# A nanobody against a Desulfovibrio winged helix-turn-helix regulator

The nanobody covers a patch where a strand of the target leads into the beginning of a helix, with loops on either side. The target is a winged helix-turn-helix transcriptional regulator from an unclassified Desulfovibrio, possibly just one domain of it. All structures and binding outcomes here are computed predictions, and none comes from an assay.

Target: MEKEQFRELKTGVVFGGRTYFCALELALELIGSKWKMMLLYHLRNGALRSSELQRRMRSISGKMFTQTARALEKEGLVAREIFPVIPPRVEYSLTPAGETAVPVIMQVGYWGKAVAAMERPEG

Starting nanobody: QVQLVESGGGLVQPGGSLRLSCAASGFTFSLHRMAWFRQAPGKEREGVSWLGPVGNLATYVDSVKDRFTISRHNANNTVYLQMNMLKPEDTAIYYCAAQGPFVGSLSVGGFAYWGQGTQVTVSS

The two are predicted to dock like this:
């Protein structure tokens, strides 16, 4: 990490009418949970039905899924569209801001894979 | 001052190809979803294709799928529409549009910035 980039991460930022101690704190608030990152990741190739998105997130409860999706919608990272059919079809997609988070999330995953390889000798 | 300037329209025979370009300025291009809309005479403006800021999430209406390709070059603030296998039904004014980073709607109302349009005419 270049010296200037590291310094910018330490500088306080304003977002959504709130002041954060640094850009890293803001990033953690926006995407810094297991379920937020996973939801954003699974939308990387386009919109999905709510049921399909939840299914791809495995073990997530319906309550946790709803809480996660609504938090990301409130943050402006995902969009929810309700189709007027019976029963109603709900789809989620990334906003442009949400799309820009995907490369960051991919790097987090690559690091996790690397750390796992450091520990296990099996192949 | 925001500007979107389309170019590359013209007259082409059915089955032909055209490449549209849209040069953008006055806003942070790399954070915006870009789109092409079109309006045929007497009809409502309709979406054709959308491309997110990263450049790998493209959406197309069914009528142009597999014939049109949207792309962007963020370093040059330019979005493109490659139009192949053109049909008379593709005749329209084509508009470039830009949508801010926190907007999700793909409809006309979800786009804040618009170009003046470029005419595409497909006739034998």
């Amino acid at each position: 990490m270049e010296k200037e980039q590291f310094r910018e991460l330490k500088t306080g930022v304003v977002f959504g009418g709130r002041t954060y101690f640094c850009a890293l704190e803001l990033a953690l608030e926006l995407i810094g949970s297991k379920w937020k990152m996973m939801l954003l990741y699974h939308l990387r190739n386009g919109a999905l039905r709510s049921s399909e998105l939840q299914r791809r997130m495995r073990s997530i409860s319906g309550k946790m899924f709803t809480q996660t999706a609504r938090a990301l919608e409130k943050e402006g990272l995902v969009a929810r569209e309700i189709f007027p059919v019976i029963p109603p079809r709900v789809e989620y997609s990334l906003t442009p801001a949400g799309e820009t988070a995907v490369p960051v999330i991919m790097q987090v995953g690559y690091w996790g894979k690397a750390v796992a390889a450091m520990e296990r000798p099996e192949g | 001052q925001v500007q979107l300037v389309e170019s590359g329209g013209g007259l082409v025979q059915p089955g032909g190809s055209l490449r549209l370009s849209c040069a953008a300025s006055g806003f942070t291009f790399s954070l915006h979803r870009m789109a092409w809309f079109r309006q045929a005479p007497g009809k409502e403006r309709e979406g054709v294709s959308w491309l997110g800021p990263v450049g790998n999430l493209a959406t197309y209406v069914d009528s142009v799928k597999d014939r049109f390709t949207i792309s962007r070059h963020n370093a040059n603030n330019t979005v493109y529409l490659q139009m192949n296998m053109l049909k008379p039904e593709d005749t329209a004014i084509y508009y470039c549009a830009a949508q801010g980073p926190f907007v999700g709607s793909l409809s006309v109302g979800g786009f804040a910035y618009w170009g003046q349009g470029t005419q595409v005419t497909v006739s034998s």

Numbering is sequential along each chain and follows no antibody scheme. Substitutions are always in the nanobody, and each variant is made from, and compared with, the best design so far.

At the start, R33 in CDR1 hydrogen bonds to the backbone of target L94 and lies against target P96. In CDR2, P53, V54 and L57 gather around target E99, with L57 also covering the target's N45–G46 loop. In CDR3, P101 makes backbone hydrogen bonds to target T95 and A97, while F102 rests on target F15, G76 and A97.

## L57→H + V103→L

Predicted affinity falls sharply, and the variant has no reliable pose. L57 had covered target N45, G46 and E99, whereas V103 in CDR3 only grazed target T95 and P96. A more polar side chain may suit the first site poorly, or a longer one may crowd the second.

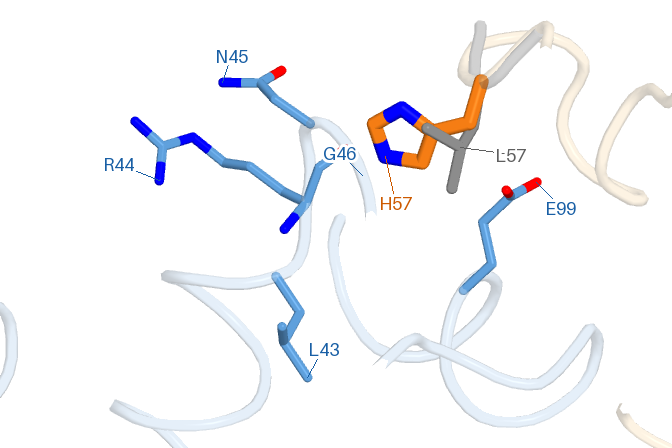
L57→H overlaid on the earlier pose near target N45, G46 and E99, with the old side chain gray, the new one orange and target residues blue. In every panel, a dashed line is a polar contact in that particular model; the text follows the consensus of the predictions, so the two can differ.

## R33→N + G100→E

This pair is predicted to destabilize the complex severely, leaving its geometry uncertain. Asparagine is probably too short to reach the backbone of target L94 as R33 does. Glutamate also brings bulk and negative charge to CDR3, where G100 only brushed target P96.

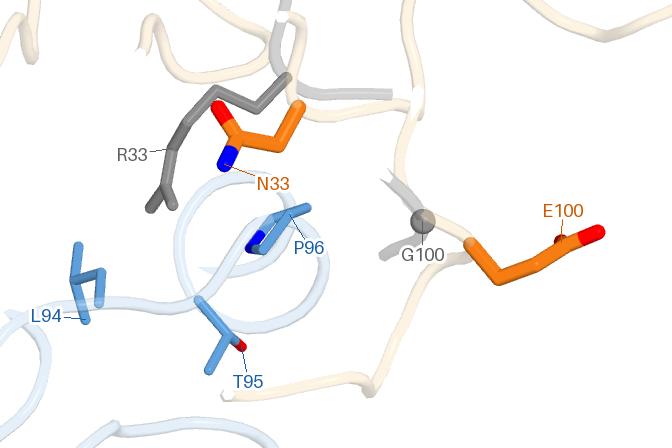
R33→N + G100→E beside target L94, T95 and P96.

## G52→A + P53→A

With two alanines in CDR2, predicted affinity falls. A52, like the glycine, scarcely meets target E99. A53 keeps target P96 and gains a backbone hydrogen bond to E99, but gives up the proline's packing on E99 and T100. V54 picks up target T100, while L57 loses E99. The new bond may not repay the lost packing and loop rigidity.

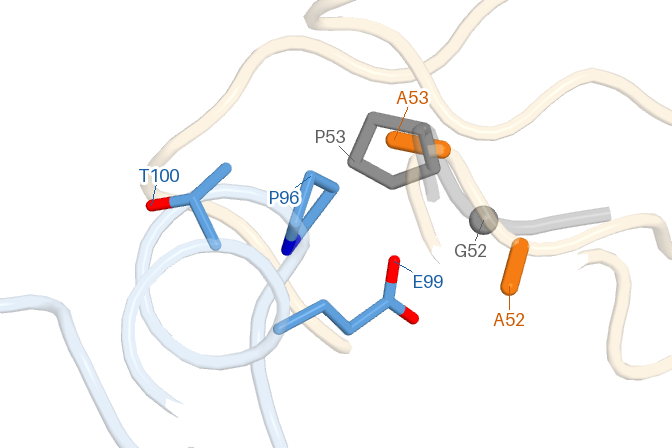
G52→A + P53→A with target P96, E99 and T100.

## P101→V + F102→L

The complex is predicted to be strongly destabilized, and no dependable pose emerges. Valine lacks the ring that may hold the backbone of P101 ready for target T95 and A97. Leucine offers less flat surface than F102 laid across target F15, G76 and A97.

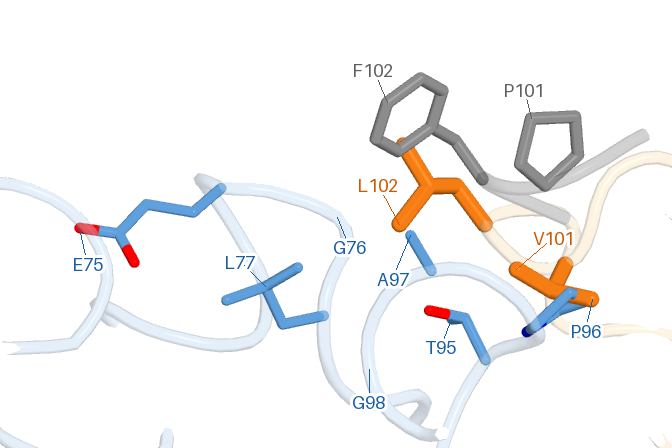
P101→V + F102→L superimposed on the earlier pose near target G76, T95, P96 and A97.

## R33→K + P101→L

Predicted affinity drops steeply, and the nanobody cannot be placed with confidence. Lysine keeps the charge of R33 but lacks the planar guanidinium group available to bond with target L94. Leucine removes the proline's constraint beside target T95 and A97, so two hydrogen-bonding sites are altered at once.

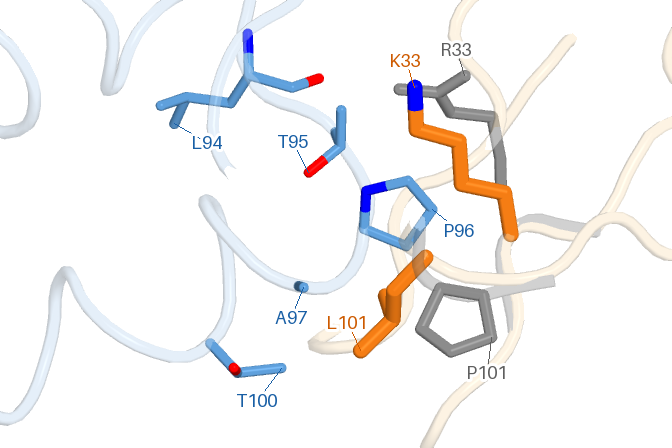
R33→K + P101→L placed on the earlier pose beside target L94, T95, P96 and A97.

## L31→W + P101→V

These substitutions are predicted to destabilize the complex greatly, again without a settled pose. L31 in CDR1 made only glancing contact with target P96, and tryptophan may not fit there. The repeated losses when P101 is replaced suggest that its ring matters, although it never changes alone.

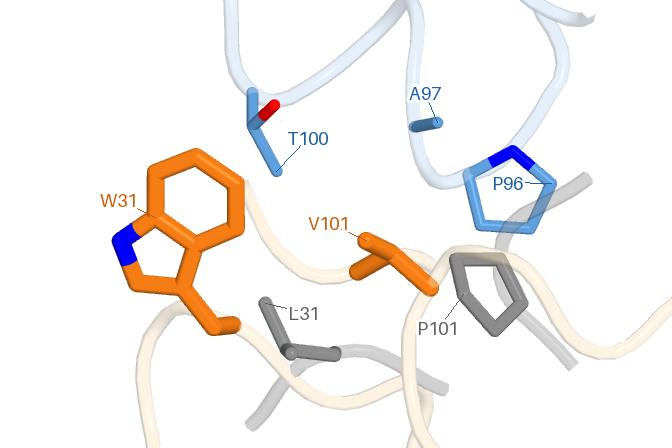
L31→W + P101→V near target P96, A97 and T100.

## G55→L + L57→F

This CDR2 pair is predicted to stabilize the complex. G55 had no lasting target contact, but L55 packs against target R44, E99 and V102, and its backbone hydrogen bonds to E99. F57 keeps target N45 and G46 while letting go of E99. Nearby, P53 loses its packing on target E99 and T100, and V54 takes up T100.

Leucine plausibly buries the target's valine and the aliphatic stems of its two charged residues, though the phenyl ring may contribute too. Both substitutions are carried forward in the best design so far.

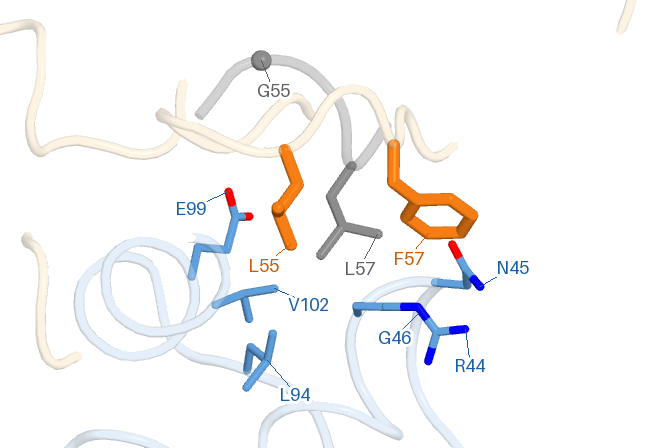
G55→L + L57→F among target R44, N45, G46, E99 and V102.

## F57→Y + G104→H

Here predicted affinity falls. Y57 covers target N45 and G46 just as phenylalanine did. In CDR3, H104 packs on target A79, which the glycine only skimmed. P53 regains target E99, but P101 loses its backbone hydrogen bond to target T95. The histidine may gain its contact by nudging CDR3 out of position.

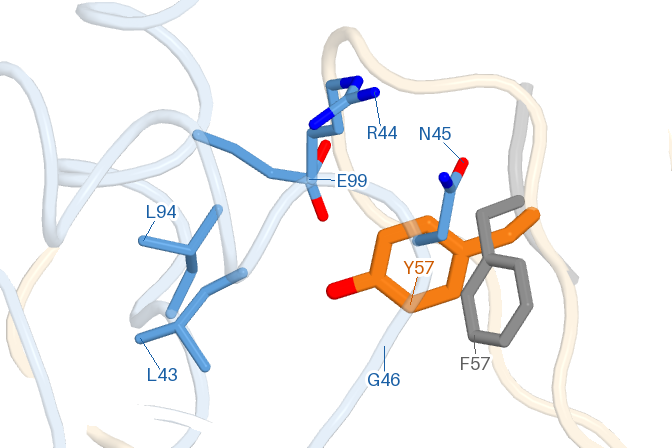
F57→Y beside target R44, N45, G46 and E99.

## L55→N + G104→D

A large fall in predicted affinity follows, with no trustworthy pose. Asparagine puts a polar amide where L55 had nonpolar contact with target R44, E99 and V102. Aspartate adds charge near target A79, S93 and T95, and replaces a glycine whose flexibility CDR3 may need.

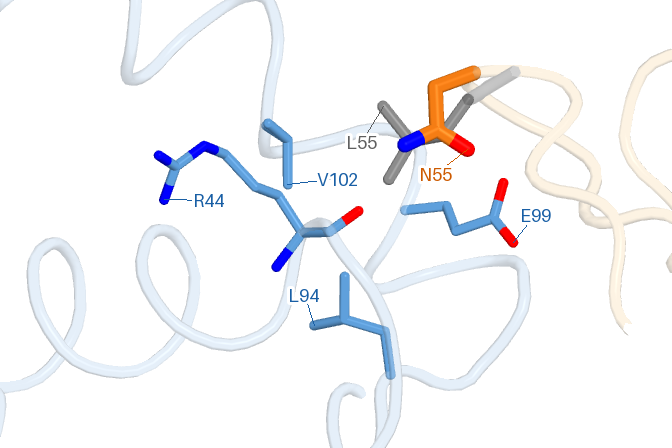
L55→N overlaid on the earlier pose with target R44, E99 and V102.

## G52→R + V54→Y

The variant is predicted to destabilize the complex badly, and its placement is unresolved. In the best design so far, V54 sits against target E99, T100 and P103, with a backbone hydrogen bond to E99. Tyrosine may be too large for that seat. Arginine could in principle pair with target E99, but the space around G52 may not admit it.

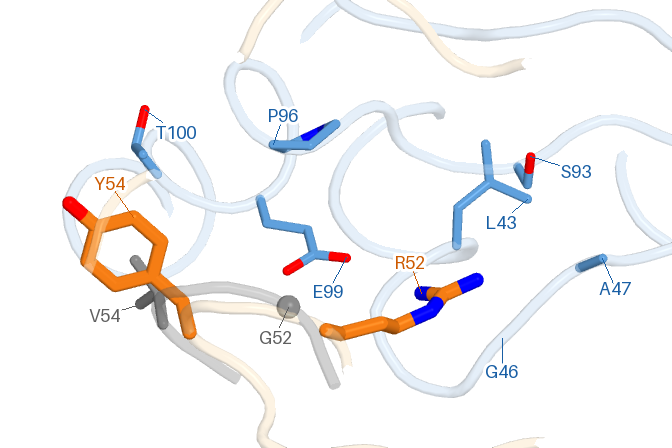
G52→R + V54→Y near target P96, E99 and T100.

## G52→N + F57→K

Predicted affinity falls a long way. N52 packs on and hydrogen bonds to target E99, which the glycine hardly reached. However, K57 holds only target N45, losing G46, and V54 slips off target P103. A flexible lysine probably covers the loop less well than a ring, and the asparagine may disturb CDR2.

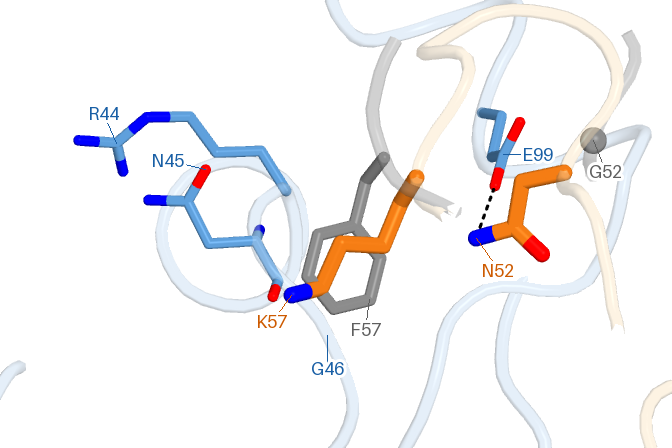
G52→N + F57→K with target R44, N45, G46 and E99.

## F57→Y + G100→R

Predicted affinity rises, and both substitutions pass into the best design so far. The contacts do not explain the gain: Y57 still lies on target N45 and G46, and R100, like the glycine, only brushes target P96. Arginine might restrain CDR3 or complement nearby negative charge, but that is conjecture. Since F57→Y also appeared alongside G104→H, the opposite outcomes trace to the accompanying substitutions.

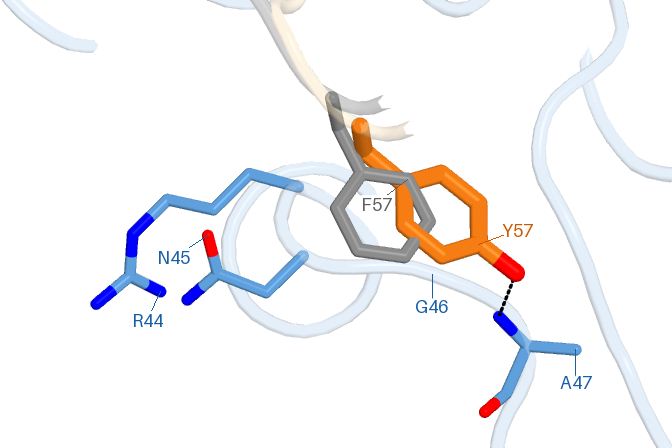
F57→Y against target R44, N45, G46 and A47.

## L55→Y + Y57→R

Together these are predicted to destabilize the complex. Y55 retains target R44 and V102 but loses both the packing and the backbone hydrogen bond with E99. R57, like lysine before it, keeps target N45 and loses G46. Both seem to fit their sites less closely than the residues they replace.

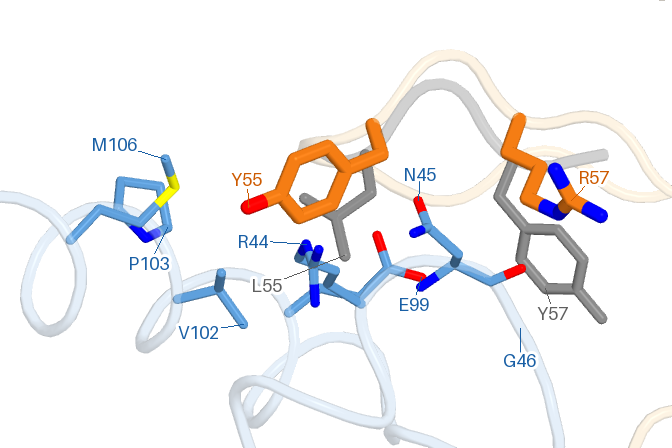
L55→Y + Y57→R among target R44, N45, G46, E99 and V102.

## L55→G + R100→G

Restoring both glycines lowers predicted affinity. G55 makes only faint contact with target E99, giving up the hydrogen bond and the packing on R44 and V102, while nanobody position 100 stays marginal to target P96. Target T100 passes from V54 back to P53. The contacts point toward the missing leucine, but the arginine's share cannot be separated.

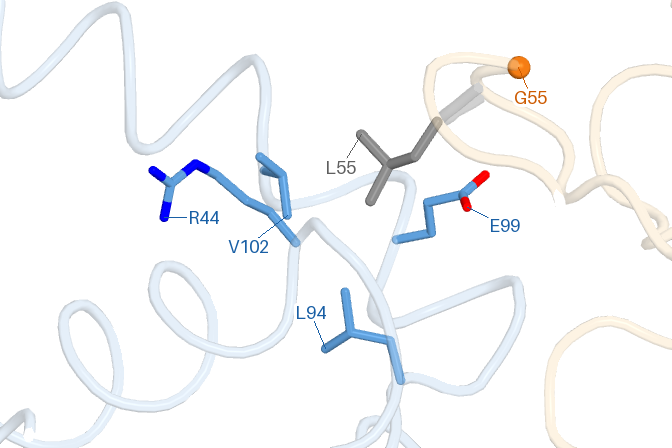
L55→G near target R44, L94, E99 and V102.

## L55→M + P101→Y

This combination is predicted to destabilize the complex heavily, and no clear pose remains. Methionine is a fairly conservative replacement for the leucine against target R44, E99 and V102. Tyrosine in place of the proline beside target T95 and A97 is more drastic and the likelier cause, given the other variants at that position.

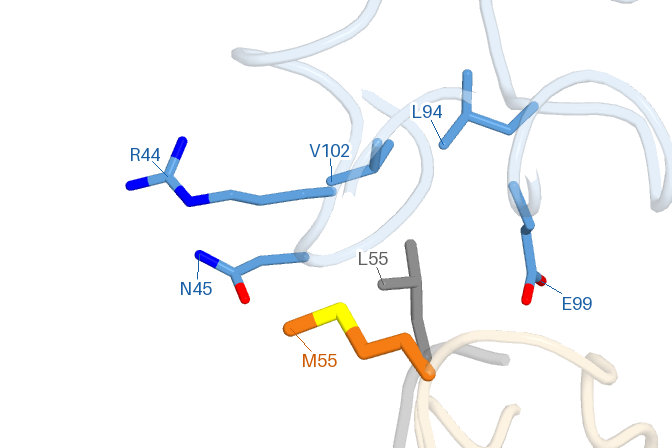
L55→M superimposed on the earlier pose beside target R44, E99 and V102.

## The resulting design: G55→L + L57→Y + G100→R

The best design overall carries these three substitutions. Its modelled interface is confident, and its predicted affinity is higher than that of the starting nanobody.

Final nanobody: QVQLVESGGGLVQPGGSLRLSCAASGFTFSLHRMAWFRQAPGKEREGVSWLGPVLNYATYVDSVKDRFTISRHNANNTVYLQMNMLKPEDTAIYYCAAQRPFVGSLSVGGFAYWGQGTQVTVSS

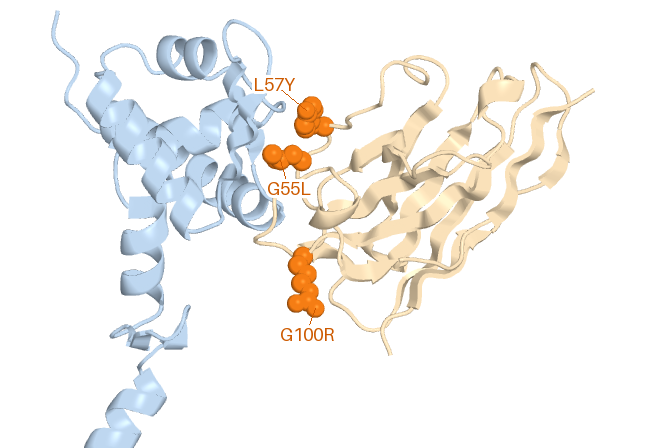
The whole final complex, with the target pale blue, the nanobody pale orange and the side chains that differ from the start as orange spheres.

## What this target asks of a binder

The predictions favor keeping the grip on the target's L94–A97 stretch: arginine at nanobody position 33 to reach the backbone, proline at 101 for its backbone hydrogen bonds, and phenylalanine at 102 to cover target F15, G76 and A97.

Along the target helix, they favor compact nonpolar side chains in CDR2, namely P53, V54 and L55, with the last two bonding to target E99 through their backbones. L55 also extends the interface to target R44 and V102. Over the target's N45–G46 loop, tyrosine or phenylalanine at nanobody position 57 appears in the favored designs, whereas histidine, lysine and arginine appear only in disfavored ones. Nanobody R100 accompanies a predicted gain, but its role is unclear.

The predictions argue against replacing nanobody P101, enlarging the glycines at 52 and 104, or adding acidic side chains at 100 and 104. An extra hydrogen bond to target E99 is no guarantee of better predicted affinity when packing is lost around it. Because every variant changes two residues, these preferences are inferences from pairs of substitutions.